# Fitting a nanobody to a helix on an AsnC family protein

A leucine on a short helix sits at the middle of this site, offering a greasy side chain between two glutamates. The helix belongs to an AsnC family protein from Salipiger, and the sequence used here may be just one domain of it.

Target: MTTCVFVQIRCTPGTTYKVAEDIALKEIHSELYSTSGEWDLLVKLYIPDDADIGHYINENLADVKHIERTLTTLTFKAF

Starting nanobody: QVQLQESGGGLVQAGGSLRLSCAASGNSDDRRLMGWYRQAPGKEREFVAAIYSDGKTKYADSVKGRFTISRDNAKNTVYLQMNSLKPEDTAVYYCASILFKYWGQGTQVTVSS

Predicted starting complex, target first:
């Protein structure tokens, strides 16, 4: 089984598409959007229940350059 | 949107070479990150190689040193040069616009022993 998680990403100015390209090659996302406001990208992903969620995200994003900060949102129930 | 057409597949003996081509048309943003995936019978589609708009490349470990991805921006074409082919490389090869998840129809590569 998997847990649905959202990650919002703030990128160094002018790098959003490059960050999105690097994330796309990780093949971890179900959906990937560019967004307005404080965040530049929104990633929806499903993480295996037996994985450490924080570790999973950090391992996949550690080598992606130009990420300034992230915000991870866990979900509990889909309605 | 982008339209993708693969060519160059076929039957080749182990140790041989093939060059795949992918003609791409459409929006230039959709052609930024291009690549190749492959799918063998009964297996999931797997990453083979990618090329960024600036020419940087990435390869699956199983093909490093044997396959070379390149692009000709004037012709809007991406190439996959496959050398030292093995029976394990037998698959349908798909050209992809990776960020936007557009796929070609695929071209069959069969490597006989």
């Amino acid at each position: 089984m998997t847990t649905c998680v959202f990650v919002q990403i703030r990128c160094t100015p002018g790098t959003t598409y490059k960050v999105a390209e690097d994330i796309a090659l990780k093949e971890i996302h179900s959906e990937l959007y560019s967004t307005s406001g404080e965040w530049d990208l929104l990633v929806k992903l499903y993480i295996p229940d037996d994985a450490d969620i924080g570790h999973y995200i950090n391992e996949n994003l550690a080598d992606v350059k130009h990420i300034e900060r992230t915000l991870t949102t866990l979900t509990f129930k889909a309605f | 949107q982008v339209q993708l057409q693969e060519s160059g597949g076929g039957l080749v003996q182990a140790g041989g070479s093939l060059r795949l081509s992918c003609a791409a048309s459409g929006n230039s943003d959709d052609r930024r990150l291009m690549g190749w995936y492959r799918q063998a019978p009964g297996k999931e589609r797997e990453f083979v190689a990618a090329i960024y708009s600036d020419g940087k490349t990435k390869y699956a470990d199983s093909v490093k040193g044997r396959f070379t991805i390149s692009r000709d921006n004037a012709k809007n074409t991406v190439y996959l040069q496959m050398n030292s082919l093995k029976p394990e490389d037998t698959a349908v090869y798909y050209c992809a616009s990776i960020l936007f998840k557009y796929w070609g129809q695929g071209t069959q590569v069969t490597v006989s022993s």

Residues are numbered sequentially along each chain, not by an antibody scheme. Every structure and every effect on binding here is computed, not measured.

That leucine is the target's Leu25, and the starting binder surrounds it with Leu33, Phe47, Ala50, Tyr52 and Ile98. The binder's Arg32 forms a salt bridge with target Glu21, while its Lys101 rests on target His29. Each design is compared with the reference, meaning the best design so far.

## The helix face

When Leu99→Met is modeled in the binder's CDR3, the complex is destabilized. Leucine touches target Ala20, and methionine adds packing on Glu21 and a backbone hydrogen bond to His29. However, the binder's Arg32 stops packing on Glu21, so the new contacts may come at the expense of a better arrangement.

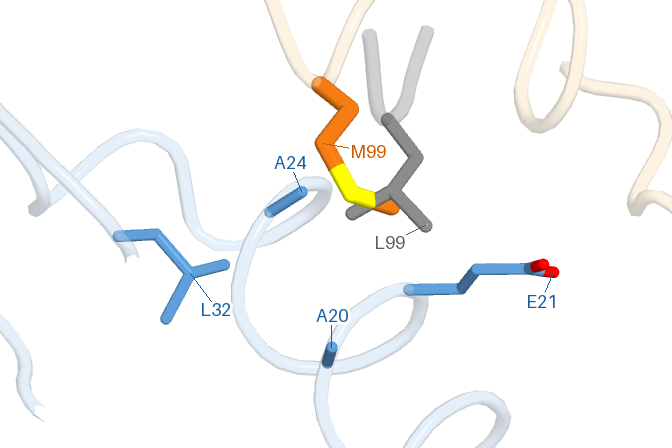
Leu99→Met near target Ala20, Glu21 and Ala24, with the old side chain gray, the new one orange and target residues blue. Each close-up shows one of several predicted models, with close polar atoms joined by dashes; the text counts only contacts that most of the models share.

Arg32→Leu/Ala50→Phe is predicted to be strongly affinity-reducing. No reliable pose emerges. Leucine cannot replace the salt bridge to target Glu21, and phenylalanine may crowd target Leu25, where alanine fitted. Either substitution could be responsible.

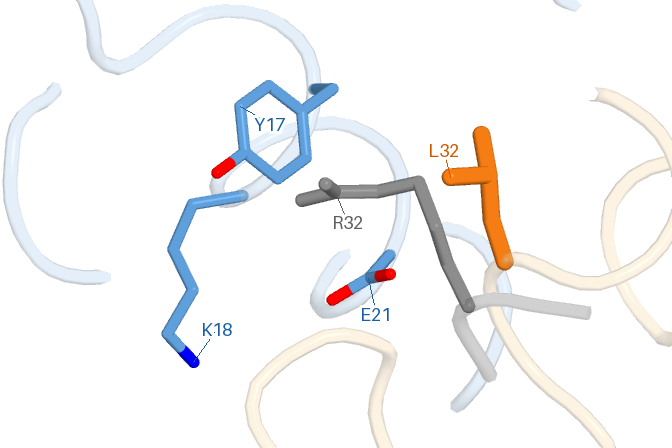
Arg32→Leu beside target Tyr17, Lys18 and Glu21.

Leu33→Arg/Leu99→Thr likely makes a looser binder in the model. The nanobody docks differently: Arg33 leaves target Glu21 and Leu25 for Glu27 and Tyr56, while Thr99 leaves target Ala20 for Ile28 and His29. Replacing two hydrophobic side chains with polar ones may loosen the grip on the helix.

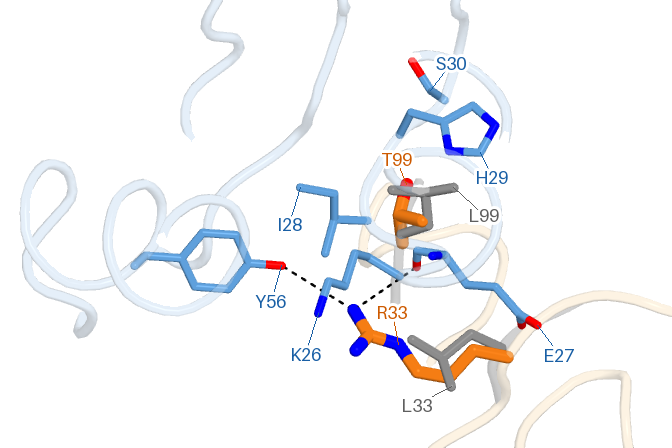
Leu33→Arg/Leu99→Thr near target Glu27, Ile28, His29 and Tyr56, with the old binder laid onto the new pose.

The modeled complex suggests that Leu33→Asn/Ile98→Val greatly loosens binding. Both original residues touch target Leu25, and the variant has no dependable placement. A polar amide is a poor partner for leucine, though this pair cannot separate its effect from the valine's.

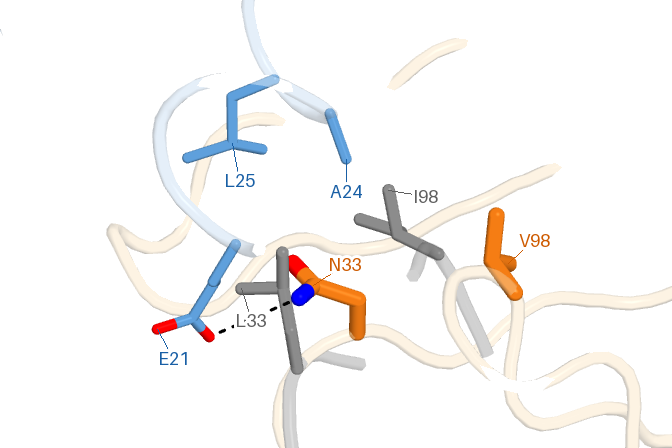
Leu33→Asn/Ile98→Val beside target Glu21, Ala24 and Leu25.

## CDR1 and the target's Tyr17

Modeling Asp30→Glu in the binder stabilizes the complex, and this design becomes the reference. Neither acid makes steady contact with the target, but the binder's neighboring Asp29 gains a hydrogen bond to target Tyr17. The effect may be indirect, through the shape of CDR1.

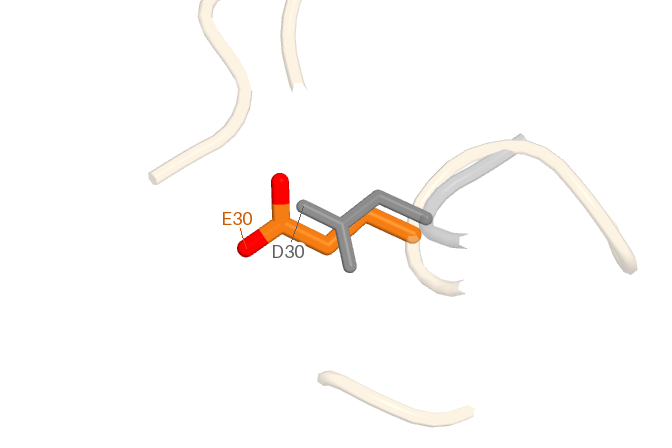
Asp30→Glu, with no target residue close enough to be drawn.

The prediction for Asp29→Thr/Leu33→Val is a large loss of affinity. Threonine only grazes target Tyr17, giving up the aspartate's hydrogen bond. Valine still reaches target Glu21 and Leu25, but the binder's Arg32 loses its packing on Glu21. New hydrogen bonds from the binder's Ser53 to Glu21 apparently do not compensate.

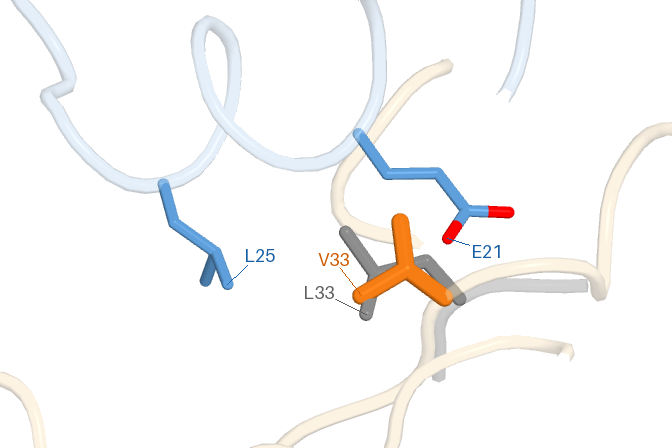
Leu33→Val against target Glu21 and Leu25.

## The edge at His29

Lys101→Arg is expected to make a tighter binder, and it is carried forward alongside Glu30. Lysine already hydrogen-bonds to the backbone of target His29 and Ser30 and rests against the histidine. Arginine keeps all this and adds a further hydrogen bond to His29, plausibly because its broad guanidinium group can serve several acceptors at once.

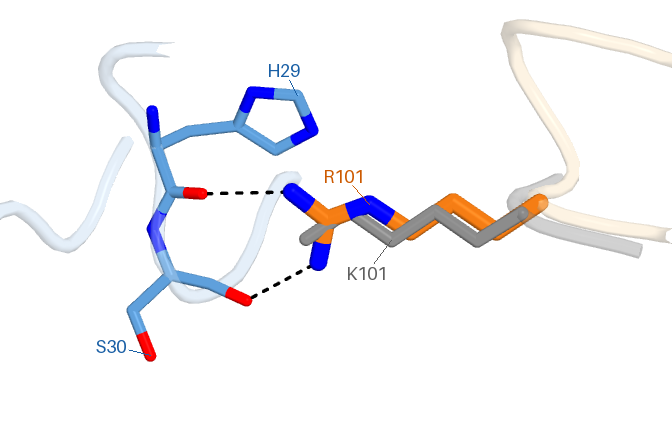
Lys101→Arg beside target His29 and Ser30.

## Around Glu21 and Leu25

The model suggests that Leu33→Tyr/Tyr52→Ser loosens binding sharply. Tyr33 extends to target Ala24, while Ser52 touches Glu21 but gives up the old tyrosine's contacts with Asp22 and Leu25. The binder's Phe47 and Ala50 also leave Leu25. A new salt bridge from binder Asp54 to target Lys18 seems a poor trade for that hydrophobic cover.

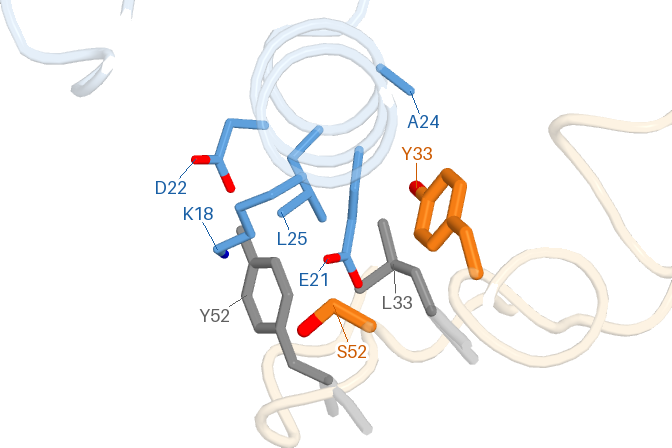
Leu33→Tyr/Tyr52→Ser among target Lys18, Glu21, Asp22, Ala24 and Leu25.

With Arg32→His modeled in the binder, the complex is less stable. Histidine, shorter and mostly neutral, hardly reaches target Glu21, and the salt bridge disappears. Target Tyr17 also loses its contacts with binder positions 29, 32 and 99, suggesting that arginine helps hold this end of the interface together.

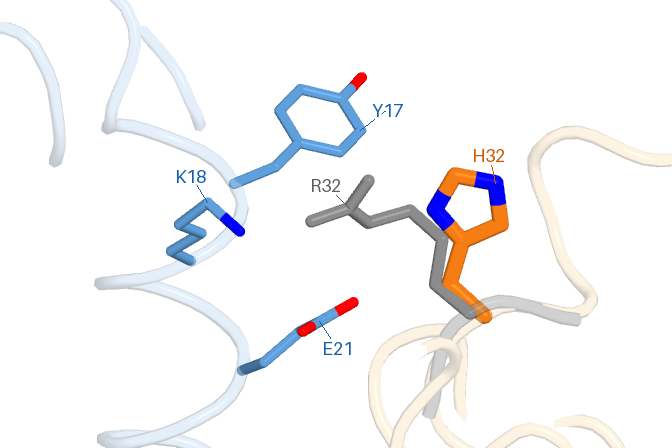
Arg32→His beside target Tyr17, Lys18 and Glu21.

## CDR3 and the neighboring helix contacts

Arg101→Val is computed to be affinity-reducing. Valine has no side-chain hydrogen bond donors and makes no lasting target contact, so the bonds to target His29 and Ser30 vanish. Farther away, the binder's Phe47 slips off target Leu25.

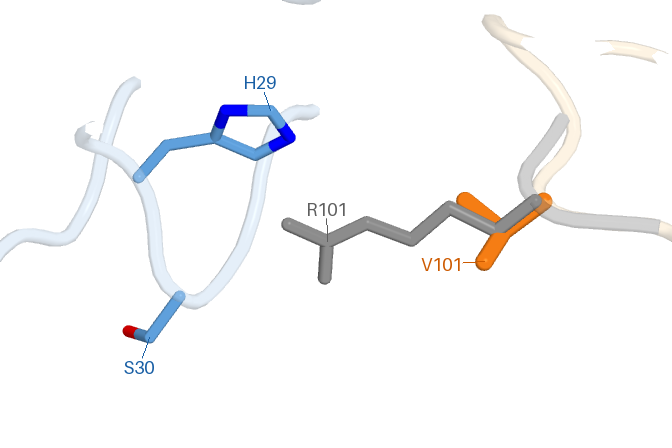
Arg101→Val near target His29 and Ser30.

Leu33→Glu likely makes a far looser binder, with no trustworthy pose in the prediction. The substitution puts a negative charge where leucine lay against target Glu21 and Leu25. Repulsion from the former and burial against the latter would both be costly.

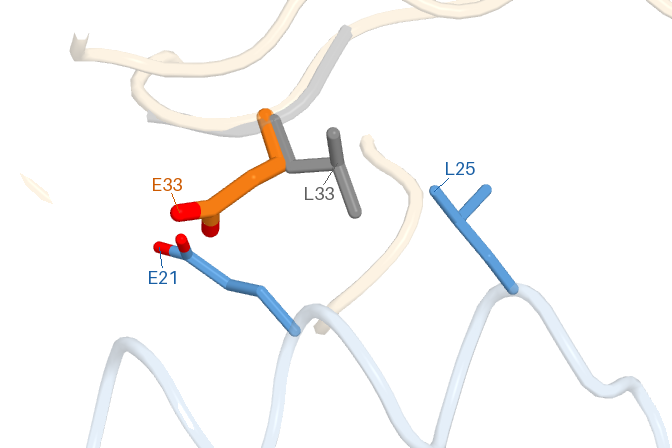
Leu33→Glu near target Glu21 and Leu25, with the variant laid onto the earlier design's pose.

The modeled complex suggests that Phe100→Val weakens binding greatly. Neither residue touches the target steadily, so direct contacts do not explain the result. The binder's Leu99 loses target Tyr17 and its Arg101 loses a hydrogen bond to target His29, hinting that the ring supports its CDR3 neighbors.

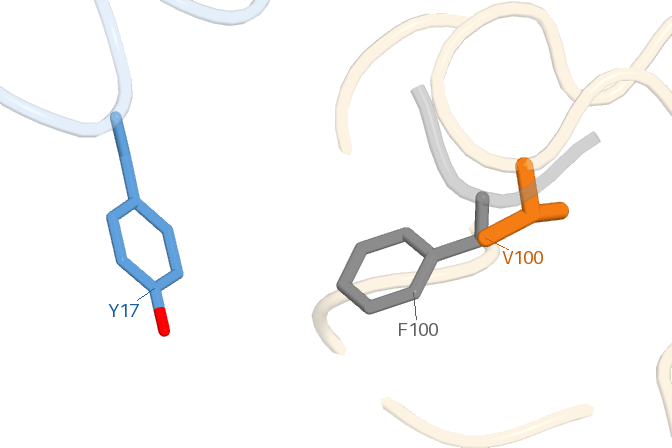
Phe100→Val near target Tyr17.

When Leu33→Met is modeled, the complex is strongly destabilized. Methionine is hydrophobic and still touches target Glu21 and Leu25, yet the binder's Asp29 leaves target Tyr17 and its Arg32 stops packing on Glu21. Leucine's particular branched shape may be what lets the rest of CDR1 settle.

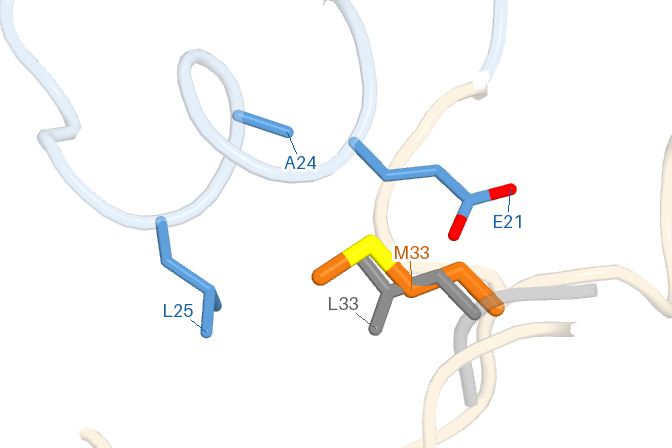
Leu33→Met against target Glu21, Ala24 and Leu25.

## The rim around Leu25

Tyr52→Trp/Ile98→Val is predicted to be affinity-enhancing, and both substitutions join the reference. Tryptophan stays on target Leu25 and hydrogen-bonds to Glu21, where tyrosine bonded to Asp22. Valine also stays on Leu25, while the binder's Ala50 loses touch with it. The indole's broad face and NH group suit this greasy and acidic patch, but neither substitution can be credited alone. Valine's presence here does point toward Asn33 as the problem in the earlier Leu33→Asn/Ile98→Val design.

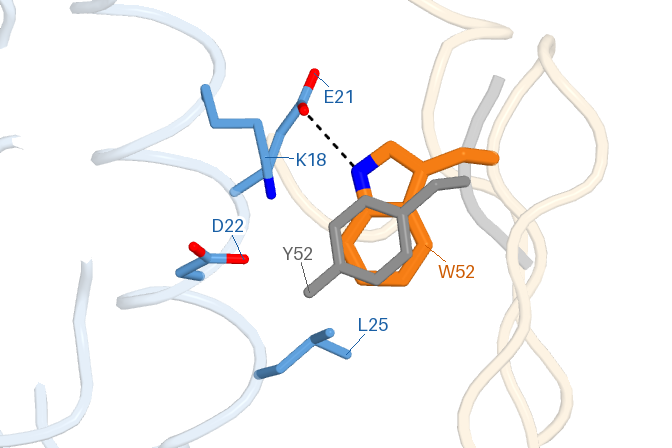
Tyr52→Trp among target Lys18, Glu21, Asp22 and Leu25.

Arg31→Leu is expected to make the binder neither tighter nor looser, so the reference keeps its arginine. Neither side chain engages the target consistently, which probably explains why such a large chemical change matters so little.

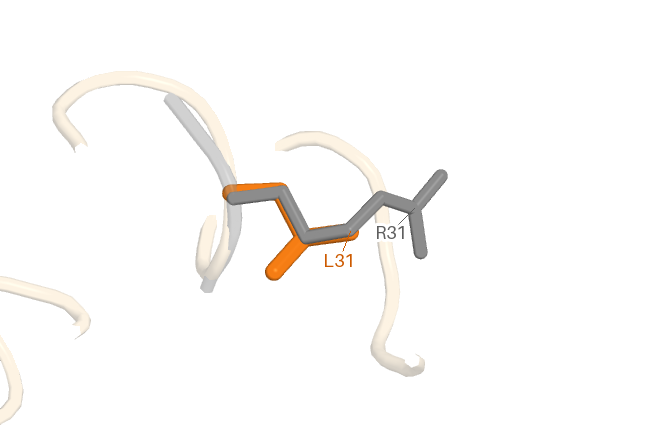
Arg31→Leu, with no target residue near enough to be drawn.

## Along CDR3

The model suggests that Val98→Trp loosens binding substantially. The larger ring touches target Ala24 as well as Leu25, and the binder's Ala50 returns to Leu25. But its Phe47 loses that contact, and its Arg101 drops a hydrogen bond to target His29. A position that accommodates isoleucine or valine seems too cramped for an indole.

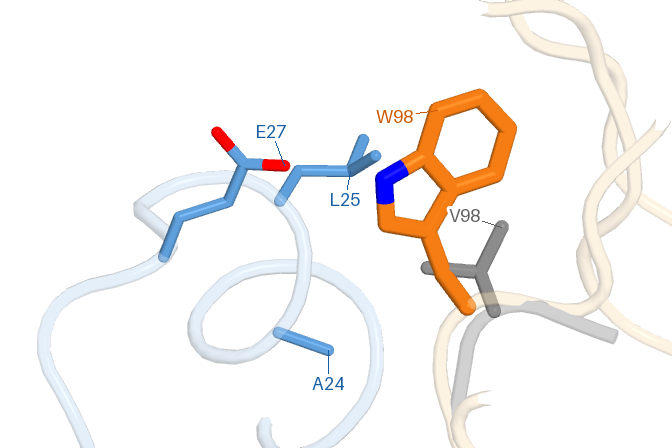
Val98→Trp beside target Ala24, Leu25 and Glu27.

Modeling Phe100→Leu leaves the complex much less stable. Phenylalanine only brushes target Tyr17 in this reference, and leucine makes no steady contact. As with valine here, the binder's Leu99 comes away from Tyr17, strengthening the inference that the aromatic ring positions the loop.

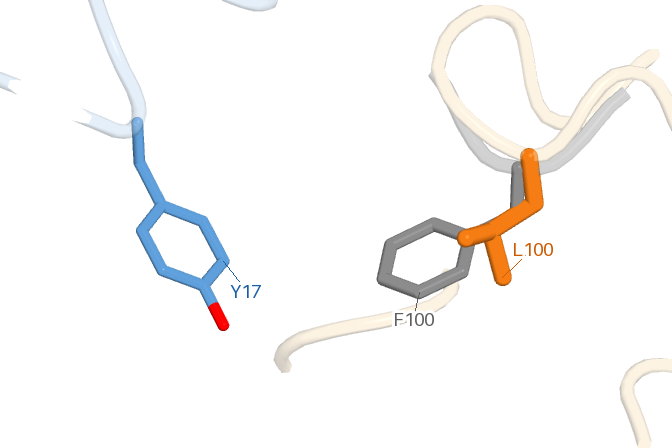
Phe100→Leu near target Tyr17.

Arg101→Ile is computed to be strongly affinity-reducing. Isoleucine scarcely touches target His29 and cannot make arginine's hydrogen bonds, and the binder's Leu99 loses target Glu21. Together with the lysine and valine results, this suggests a need for reach and hydrogen bond donors.

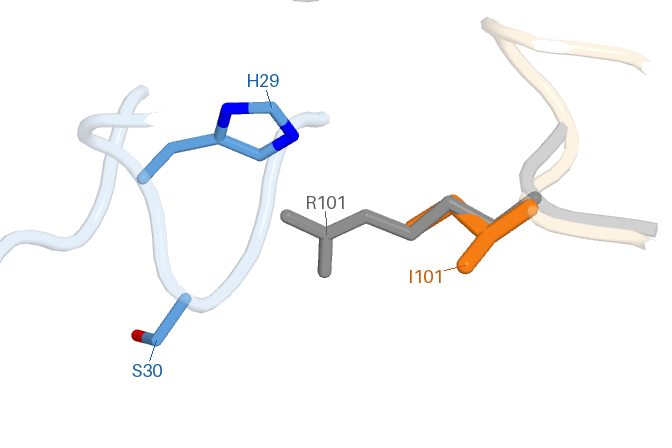
Arg101→Ile near target His29 and Ser30.

## The assembled interface

The best design overall carries Asp30→Glu/Tyr52→Trp/Ile98→Val/Lys101→Arg. It is predicted to bind far better than the starting nanobody, and its interface is modeled with confidence.

Final nanobody: QVQLQESGGGLVQAGGSLRLSCAASGNSDERRLMGWYRQAPGKEREFVAAIWSDGKTKYADSVKGRFTISRDNAKNTVYLQMNSLKPEDTAVYYCASVLFRYWGQGTQVTVSS

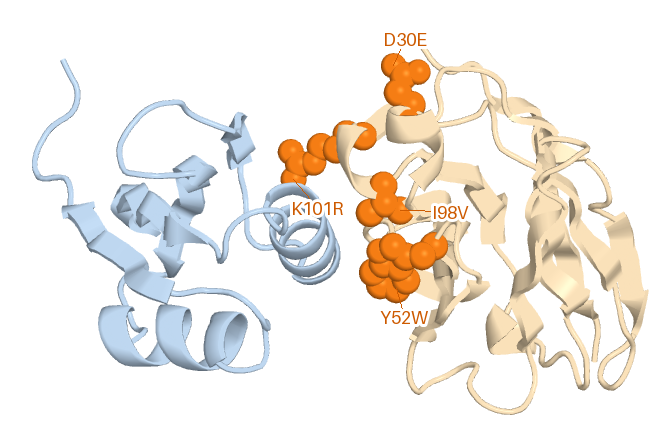
The whole final complex, with the target pale blue, the binder pale orange and the side chains that differ from the start as orange spheres.

The predictions favor a close hydrophobic fit around target Leu25, supplied by the binder's Leu33, Phe47, Trp52 and Val98. Position 33 looks especially particular, since every design that replaces its leucine fares worse, including the single substitutions to glutamate and methionine. A large aromatic at 52 works alongside a compact branched residue at 98.

Polar contacts flank that center. The models prefer arginine at binder position 32, paired with target Glu21 and lying on Tyr17, and arginine at 101, bonded to target His29 and Ser30. The binder's Asp29 also rests on Tyr17, and its Leu99 spans target Tyr17, Ala20 and Glu21. Binder Glu30 and Phe100 appear to help indirectly, so a residue with little target contact is not necessarily free to change.

The predictions argue against charge at binder position 33, tryptophan's bulk at 98, smaller aliphatic residues at 100, and side chains at 32 or 101 that cannot reach their polar partners. New contacts are a poor guide when they come with the loss of existing ones around target Tyr17, Glu21, Leu25 or His29.